# Antibody Fv substitutions against a MoaD/ThiS family protein

The target was a MoaD/ThiS family protein from Paenibacillaceae.

Target sequence (residues cited without a prefix): MRIEASVPGLLTDCTGGRAKFPLEADTLREALDRMFSDYPLLKRHVYNENGEVRKHVLLCYNKDNIDWLDDLDIPLRPGDKLFVMQLVSGG

Starting Fv (heavy chain H:, light chain L:, each numbered sequentially): VH: QVQLQQSDAELVKPGASVKISCKASGYDFENIFIHWVKQKPEQGLEWIGYIFLDSGKGKYNEKFKGKATLTADKSSSTAYMQLNSLTSEDSAVYFCKMNDSPYWGQGTTLTVSS VL: DIVMTQSQKFMSTSLGNRVSVTCKASQNIGKYLAWFQQKPGQSPKTLIYSASIRASGVPDRFTGSGSGTDFTLTINNVQSEDLAEYFCQQYDDLPFTFGGGTKLEIK

Predicted starting complex, target first:
């Protein structure tokens, strides 16, 4: 399943200069694993040293912060979106 | 240019409730998060919480749970903060701030007076 | 809660001088610190985020430095429009917290 991932403009240096890019995965967990395997500098900006999403970073699957989801083994649907946002930036 | 327009100043009696609005306008508003901040004279700034405009979900500073309720209306690009059981301690200027902008809303002054 | 301390409540300077506003965190917050400017009667504006990145439209004379627990906002070539209060905020952990502010006066 092909979905669109996106990052804020300040993190595009971590994703090969692309603010939006495709991911090939069947589940949300697989999509996350592929994204951070492909872009390890992005991973350092999203996750702390304990493997938790940083409190000022939002990692969203469609309308949901992944912290609100009970399980990441969710089958992907056509048109699903995965995006990274920062709660504090200056434009 | 992104703008945040807040509702007008409020003068209310103790025990009442008030709902402050923060309307986002400008270009693409996909993925908008709105922070709310309280400023009392001479006491500085306090972070109340944030809300994701698209889902209406967010997080609260524990200090403000029960005092503040954050909601959102995606269709009008507007975030709301309701403050309940008002006392003089709630008299302050309340700001909204978008996650990805250097500019804050203009502030909404709340005065709680007998 | 992470306590942010701005030990200088007031600072006074002259036009063209260099001033430094300090902010200390009660624990290591990495680089997850922002600086805000609030002019009298106005809403705050973001100056710096990620400790050292200038927000859109902020003049080069504002610089941020530091990491971990000790942070500095430096204003070079102070101008009359820099009369304001300056706040730091950490956003490493919830709840996000602000310093108490530093009021800059210009003689």
């Amino acid at each position: 399943m092909r979905i669109e991932a996106s990052v804020p403009g300040l993190l595009t240096d971590c994703t090969g200069g692309r603010a939006k890019f495709p991911l090939e995965a069947d589940t949300l967990r697989e999509a996350l694993d592929r994204m951070f395997s492909d872009y390890p500098l992005l991973k350092r900006h999203v996750y702390n040293e304990n493997g938790e999403v940083r409190k000022h970073v939002l990692l969203c699957y469609n309308k949901d912060n992944i912290d609100w989801l009970d399980d990441l083994d969710i089958p992907l649907r056509p048109g699903d979106k995965l995006f990274v946002m920062q709660l504090v930036s200056g434009g | 240019q992104v703008q945040l327009q807040q509702s007008d100043a409020e003068l209310v009696k103790p025990g009442a409730s008030v709902k402050i609005s923060c309307k986002a306008s400008g270009y693409d508003f996909e993925n908008i998060f709105i922070h709310w901040v309280k400023q009392k004279p001479e006491q500085g700034l306090e972070w109340i919480g944030y809300i994701f405009l698209d889902s209406g979900k967010g997080k609260y500073n524990e200090k403000f749970k029960g005092k503040a309720t954050l909601t959102a209306d995606k269709s009008s690009s507007t975030a709301y903060m309701q403050l309940n059981s008002l006392t003089s301690e709630d008299s302050a200027v309340y700001f909204c701030k978008m996650n990805d902008s250097p500019y804050w809303g203009q502030g909404t002054t709340l005065t709680v007076s007998s | 809660d992470i306590v942010m301390t701005q030990s200088q409540k007031f600072m006074s300077t002259s036009l063209g001088n260099r001033v430094s506003v300090t902010c200390k965190a009660s624990q290591n917050i990495g680089k997850y610190l922002a600086w805000f400017q609030q002019k009298p009667g106005q809403s705050p504006k973001t100056l710096i985020y990620s400790a050292s990145i200038r927000a859109s439209g902020v003049p080069d004379r504002f610089t941020g430095s530091g990491s971990g627990t000790d942070f500095t906002l430096t204003i070079n070539n102070v101008q009359s429009e820099d009369l304001a209060e300056y706040f730091c905020q950490q956003y490493d952990d919830l709840p996000f917290t602000f310093g108490g502010g530093t009021k800059l006066e210009i003689k």

All structures and binding outcomes here are computed predictions, with no experimental measurements behind them.

## L: alanine 34 to serine

Changing L: alanine 34 to serine in CDR-L1 left predicted binding essentially level with the starting design, which remained the reference. Both small side chains only grazed Val88, and the added hydroxyl found no target partner.

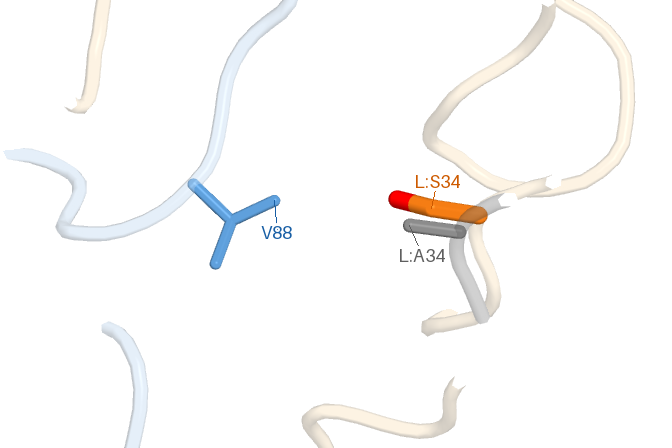
L: alanine 34 to serine beside Val88, with the old side chain in gray, the new one in orange and target residues in blue. The close-ups each come from a single predicted structure, whose polar contacts are dashed; the text goes by what most predictions agree on, which may be fewer bonds.

## L: tyrosine 49 to phenylalanine

The framework substitution L: tyrosine 49 to phenylalanine made no appreciable difference in silico and was not kept. Either ring lay against Leu10, Ser89 and Gly90, suggesting that the hydroxyl contributed little at this stage.

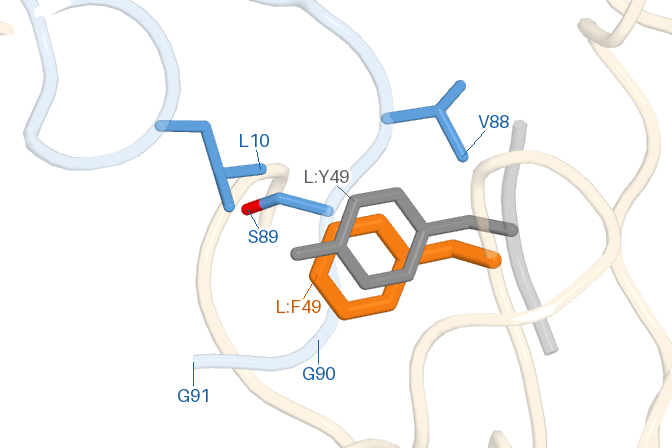
L: tyrosine 49 to phenylalanine with Leu10 and Val88 through Gly91.

## H: serine 101 to asparagine

With H: serine 101 to asparagine in CDR-H3, the variant ranked alongside the reference, so serine stayed. Serine skimmed the target's C-terminal tail, Ser89 through Gly91, and the longer amide engaged it no more firmly.

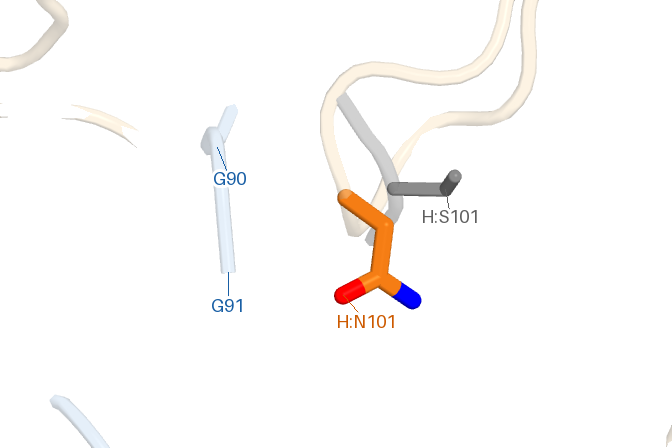
H: serine 101 to asparagine near Gly90 and Gly91.

## L: glycine 30 to leucine

Changing L: glycine 30 to leucine in CDR-L1 raised predicted affinity, and this variant became the reference. Glycine had made no lasting target contact, whereas leucine just reached Arg54. So light a touch hardly explains the gain, and reduced loop flexibility may have contributed.

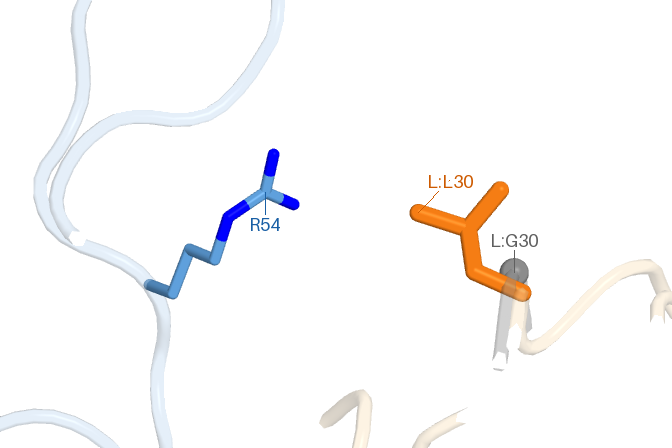
L: glycine 30 to leucine beside Arg54.

## L: leucine 94 to alanine

After L: leucine 94 to alanine in CDR-L3, the modelled interface deteriorated sharply, and the variant was discarded. Leucine had rested against Lys55, whose long hydrocarbon stem offers a nonpolar surface. Alanine is probably too short to cover it, although the variant could not be placed reliably on the target, leaving its contacts unknown.

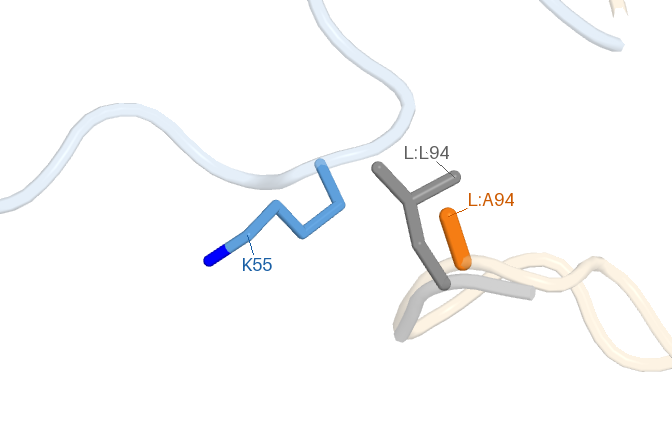
L: leucine 94 to alanine near Lys55, with the variant superimposed on the earlier design's pose.

## H: tyrosine 50 to serine

The CDR-H2 variant H: tyrosine 50 to serine was predicted to bind worse and was dropped. The ring had nestled against Leu58 and Leu87, while serine held no persistent contact. A hydroxyl alone apparently could not replace a broad side chain over these hydrophobic residues.

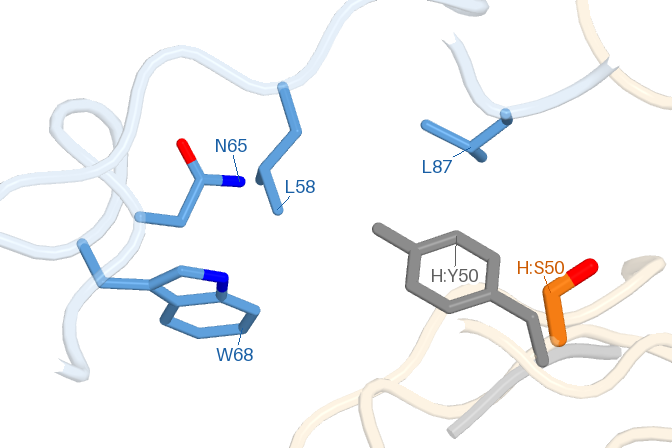
H: tyrosine 50 to serine with Leu58, Asn65, Trp68 and Leu87.

## L: tyrosine 49 to arginine

Replacing framework L: tyrosine 49 with arginine ranked lower, leaving the reference unchanged. Arginine reached Leu10 and hydrogen-bonded to the Gly91 backbone, but gave up the ring's contacts with Ser89 and Gly90. Elsewhere, despite some new contacts, H:His35 and H:Asn99 lost hydrogen bonds to the backbones of Leu87 and Ser89. Since phenylalanine had been tolerated, a flat aromatic face seemed to seat the tail better than a flexible cation.

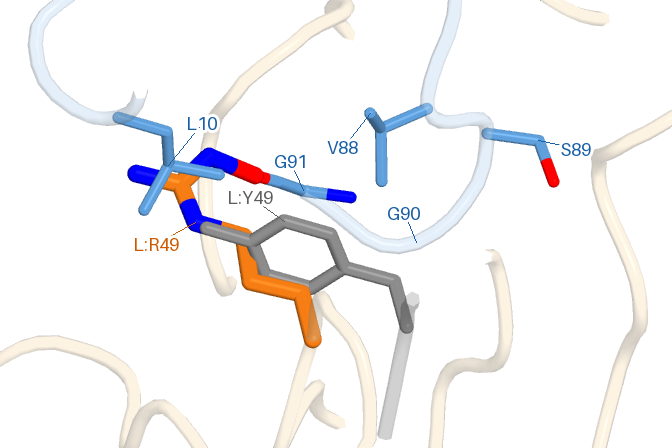
L: tyrosine 49 to arginine with Leu10 and Val88 through Gly91.

## H: isoleucine 32 to proline

The substitution H: isoleucine 32 to proline in CDR-H1 outperformed the reference in silico and was carried forward. Neither residue made steady contact with the target. Nearby, H:Glu30 settled against Lys81 and Phe83, while H:Asn31 left Phe83 and H:Phe33 left Leu58. Proline restricts the backbone, so it may have acted by shaping the loop.

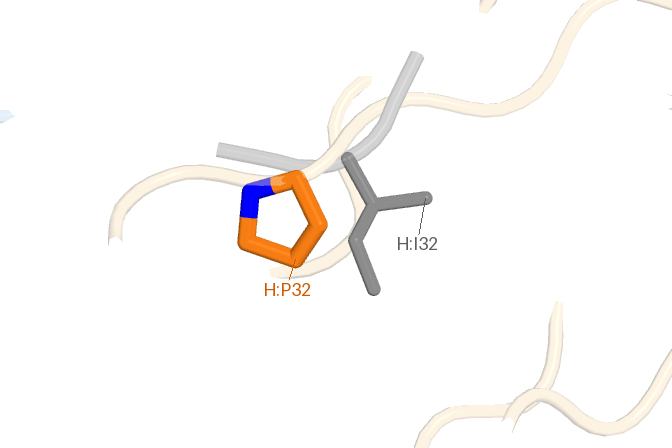
H: isoleucine 32 to proline, with no target residue close enough to be drawn.

## H: aspartate 54 to glutamine and H: lysine 57 to leucine

Combining H: aspartate 54 to glutamine with H: lysine 57 to leucine in CDR-H2 made predicted affinity fall steeply, and neither was kept. Aspartate had formed a salt bridge with Lys63, which glutamine did not engage. Leucine preserved lysine's contact with Trp68 but lost its salt bridge to Asp64. Removing polar partners from this charged loop was a plausible cause, though the cost could not be divided between the substitutions.

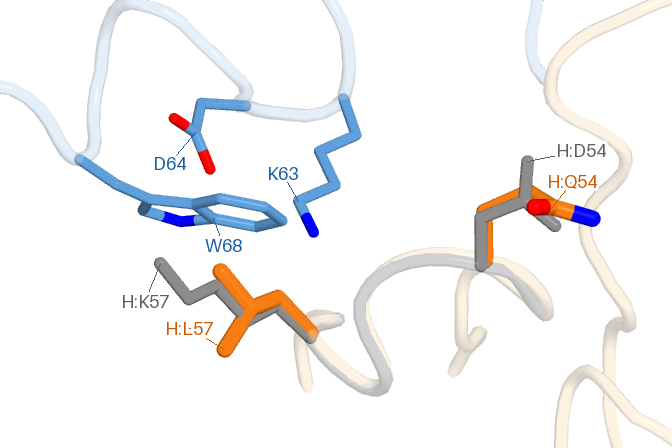
H: aspartate 54 to glutamine and H: lysine 57 to leucine with Lys63, Asp64 and Trp68.

## L: serine 50 to aspartate

Predicted binding held steady with L: serine 50 to aspartate in CDR-L2, and the reference stood. Serine had brushed Leu10, and aspartate brushed both Leu10 and Gln86 without bonding to either. A new hydrogen bond from L:Lys31 to His45 brought no evident advantage.

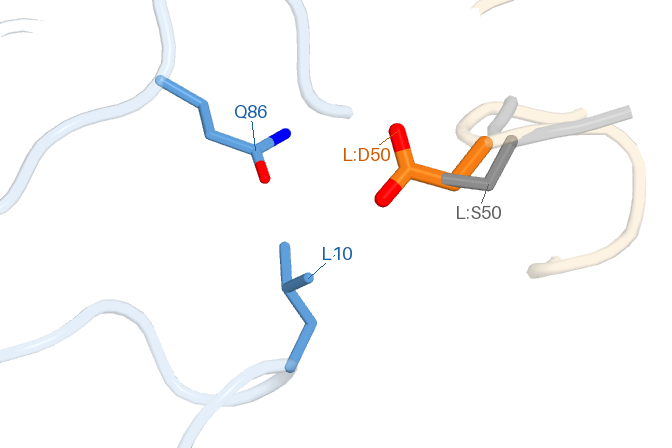
L: serine 50 to aspartate near Leu10 and Gln86.

## H: asparagine 31 to isoleucine

With H: asparagine 31 to isoleucine in CDR-H1, the modelled interface improved, giving a new reference. Asparagine had leaned on Met85 alone, whereas isoleucine spread across Cys60, Phe83 and Met85. These strand residues form a nonpolar patch, which likely suited a branched hydrocarbon better than an amide. The H:Glu30 backbone also gained a hydrogen bond to Lys63, and H:Phe33 returned to Leu58.

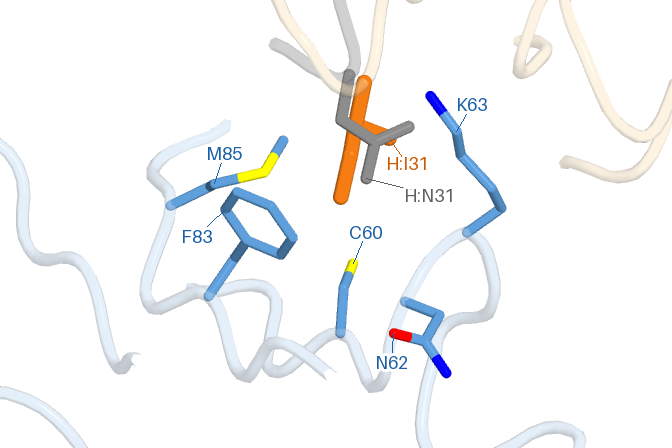
H: asparagine 31 to isoleucine with Cys60, Asn62, Lys63, Phe83 and Met85.

## L: serine 50 to aspartate alongside H:Ile31

Introduced into the reference carrying H:Ile31, L: serine 50 to aspartate ranked higher and was adopted. In place of serine's glancing contact with Leu10, the carboxylate now hydrogen-bonded to Gln86, whose amide is a natural donor. The same substitution had been neutral before, so H:Ile31 may have shifted the fit enough for this bond to form.

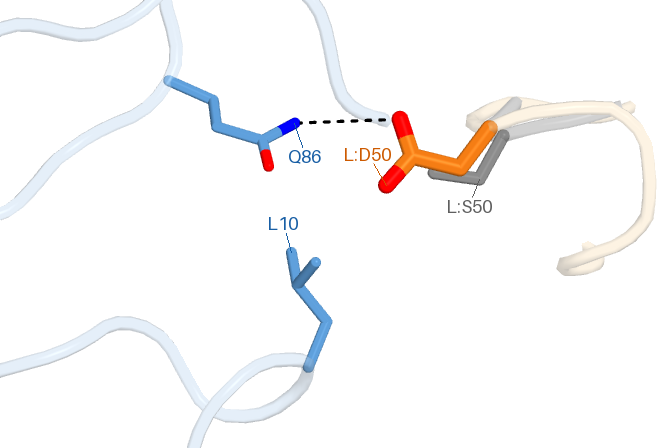
L: serine 50 to aspartate in the H:Ile31 background, with Leu10 and Gln86.

## H: glycine 58 to valine and L: phenylalanine 96 to tyrosine

Together, H: glycine 58 to valine in CDR-H2 and L: phenylalanine 96 to tyrosine in CDR-L3 underperformed badly in silico and were set aside. Valine lost glycine's faint contact with Trp68, and neighboring H:Lys59 lost its salt bridge to Asp67. Phenylalanine had fitted among Lys55, His56, Leu87 and Val88, but tyrosine exchanged that packing for a hydrogen bond to the Lys55 backbone. A hydroxyl in a snug site or a branched residue in place of glycine could each have been responsible.

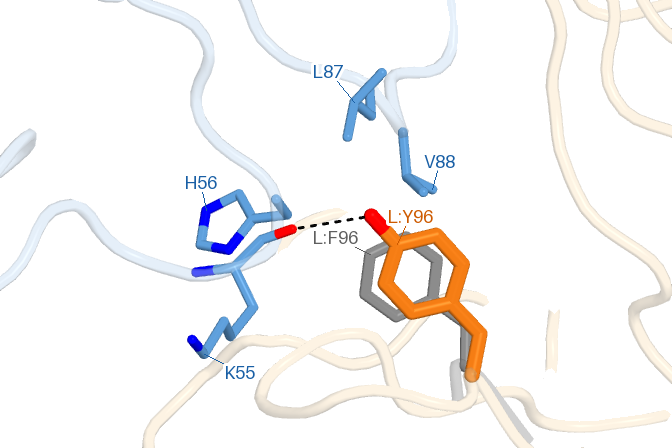
L: phenylalanine 96 to tyrosine with Lys55, His56, Leu87 and Val88.

## H: phenylalanine 52 to leucine and H: lysine 57 to glutamine

The CDR-H2 pair H: phenylalanine 52 to leucine and H: lysine 57 to glutamine was predicted to bind better, and both entered the reference. Phenylalanine had pressed against Leu58, Cys60 and Asn65, which leucine touched only lightly. Lysine by then contacted just Trp68, and glutamine kept that contact while hydrogen-bonding to Asp64 and the Asn65 backbone. The amide may have matched this polar loop better, or the smaller leucine may have made room, but neither was tested alone.

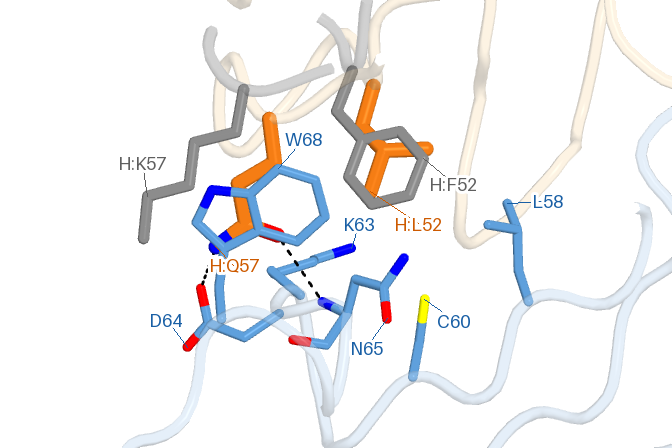
H: phenylalanine 52 to leucine and H: lysine 57 to glutamine with Leu58, Cys60, Lys63, Asp64, Asn65 and Trp68.

## H: aspartate 100 to tyrosine

Predicted affinity fell with H: aspartate 100 to tyrosine in CDR-H3, so aspartate was retained. Tyrosine preserved the main-chain hydrogen bond with Gly91, reached Pro8 and Ser89, and bonded to the Gln86 backbone. However, aspartate's packing against Gly91 disappeared, as did the L:Tyr49 hydrogen bond to that residue. The fit around the tail's tip may have mattered more than the added contacts.

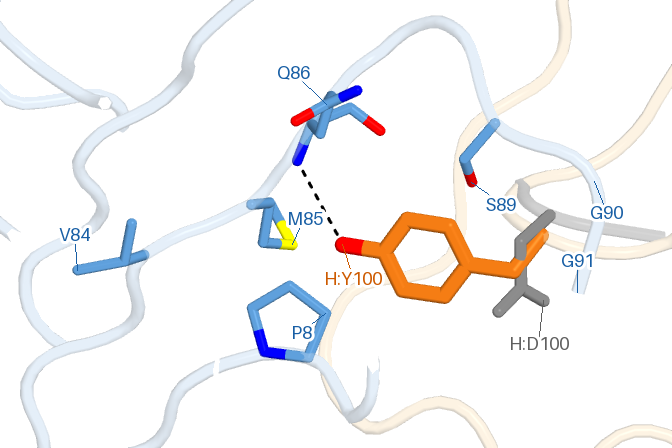
H: aspartate 100 to tyrosine with Pro8, Val84 through Gln86, and Ser89 through Gly91.

## H: aspartate 100 to serine and L: tyrosine 91 to leucine

A variant joining H: aspartate 100 to serine in CDR-H3 with L: tyrosine 91 to leucine in CDR-L3 ranked far lower and was not pursued. Serine kept the main-chain bond to Gly91 but no longer lay against it. Leucine retained the Val88 contact and the backbone hydrogen bond to His56, yet lost the ring's packing with that histidine. Hydrogen bonds from L:Tyr32 to Arg54 and L:Asp50 to Gln86 also vanished. Backbone bonding alone seemed insufficient, although neither substitution could be singled out.

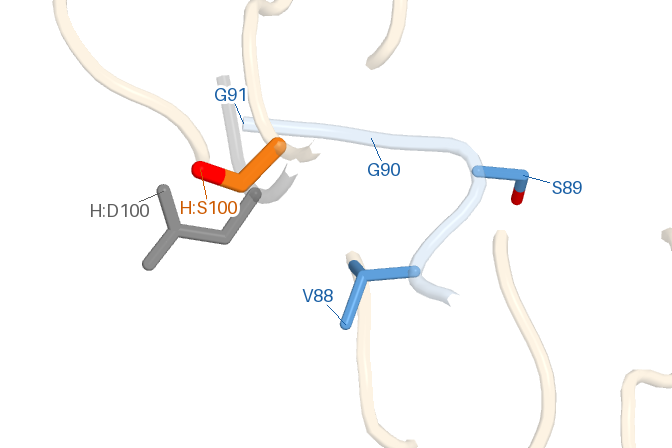
H: aspartate 100 to serine with Val88 through Gly91.

## H: lysine 97 to threonine

Changing H: lysine 97 to threonine in CDR-H3 caused a large drop in predicted affinity, and lysine stayed. It had only grazed Ser89, while threonine made contact with Gly90, so the local change did not explain the result. Farther away, H:Phe33 traded Leu58 for Met85, H:Gln57 lost its bond to Asp64, and H:Lys59 lost its salt bridge to Asp67. Lysine may therefore have supported the overall binding geometry.

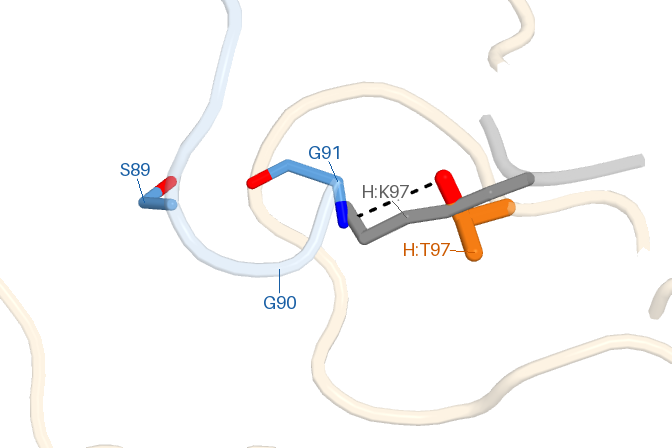
H: lysine 97 to threonine with Ser89, Gly90 and Gly91.

## H: glycine 58 to serine

The variant H: glycine 58 to serine in CDR-H2 performed on a par with the reference in silico and was not adopted. Both residues sat at the edge of Trp68. Tolerance of serine showed that glycine was not indispensable, but left open whether valine had been harmful.

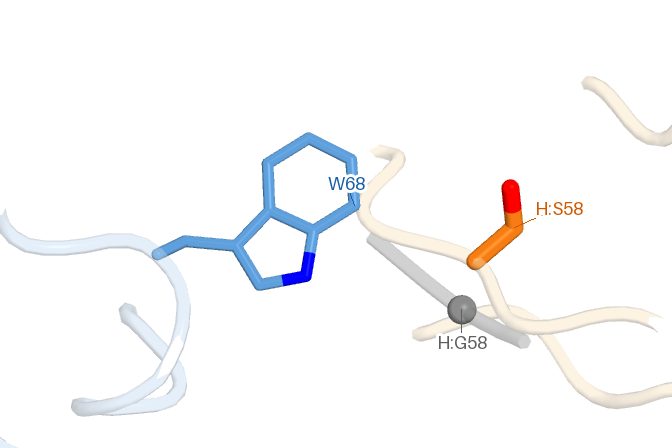
H: glycine 58 to serine beside Trp68.

## The final design

The best design was the last reference, predicted to bind far better than the start and modelled with a confident interface. It carried H:Ile31, H:Pro32, H:Leu52, H:Gln57, L:Leu30 and L:Asp50.

Final Fv: VH: QVQLQQSDAELVKPGASVKISCKASGYDFEIPFIHWVKQKPEQGLEWIGYILLDSGQGKYNEKFKGKATLTADKSSSTAYMQLNSLTSEDSAVYFCKMNDSPYWGQGTTLTVSS VL: DIVMTQSQKFMSTSLGNRVSVTCKASQNILKYLAWFQQKPGQSPKTLIYDASIRASGVPDRFTGSGSGTDFTLTINNVQSEDLAEYFCQQYDDLPFTFGGGTKLEIK

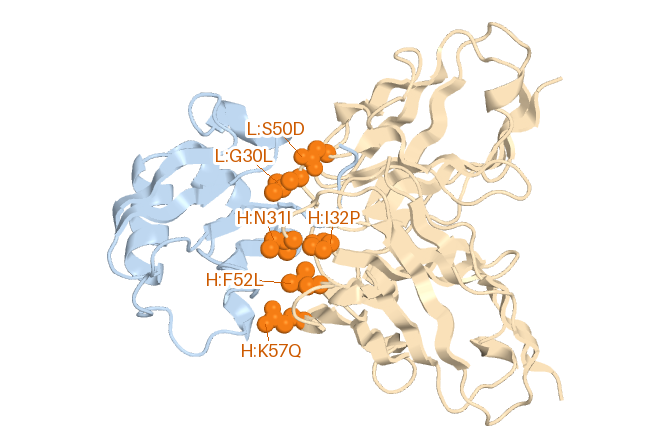
The final complex, with the target in pale blue, the binder in pale orange and side chains that differ from the start as orange spheres.

## What the predictions favor

The predictions favor nonpolar cover for the target's hydrophobic surface: a branched side chain at H:31 over Phe83 and Met85, and a large ring at H:50 over Leu58 and Leu87. H:Phe33 and H:His35 also met Leu87, though neither was varied. Around Lys55 and His56, the preferred set was L:Leu94, L:Tyr91 and L:Phe96, with the latter two changed only in paired substitutions.

The C-terminal tail was best held between an aromatic ring at L:49 and aspartate at H:100, with H:Lys97 retained nearby. At the polar margins, the best model paired H:Asp54 with Lys63, H:Gln57 with Asp64 and Asn65, H:Lys59 with Asp67, and L:Asp50 with Gln86, a bond that depended on the background. H:Pro32 and L:Leu30 were favored despite little or no direct contact.

The models argue against shrinking H:50 or L:94, placing arginine at L:49, tyrosine at H:100 or threonine at H:97, and removing the polar groups at H:54 and H:57 together. New contacts did not raise predicted affinity when they came at the expense of the established fit around the target's tail.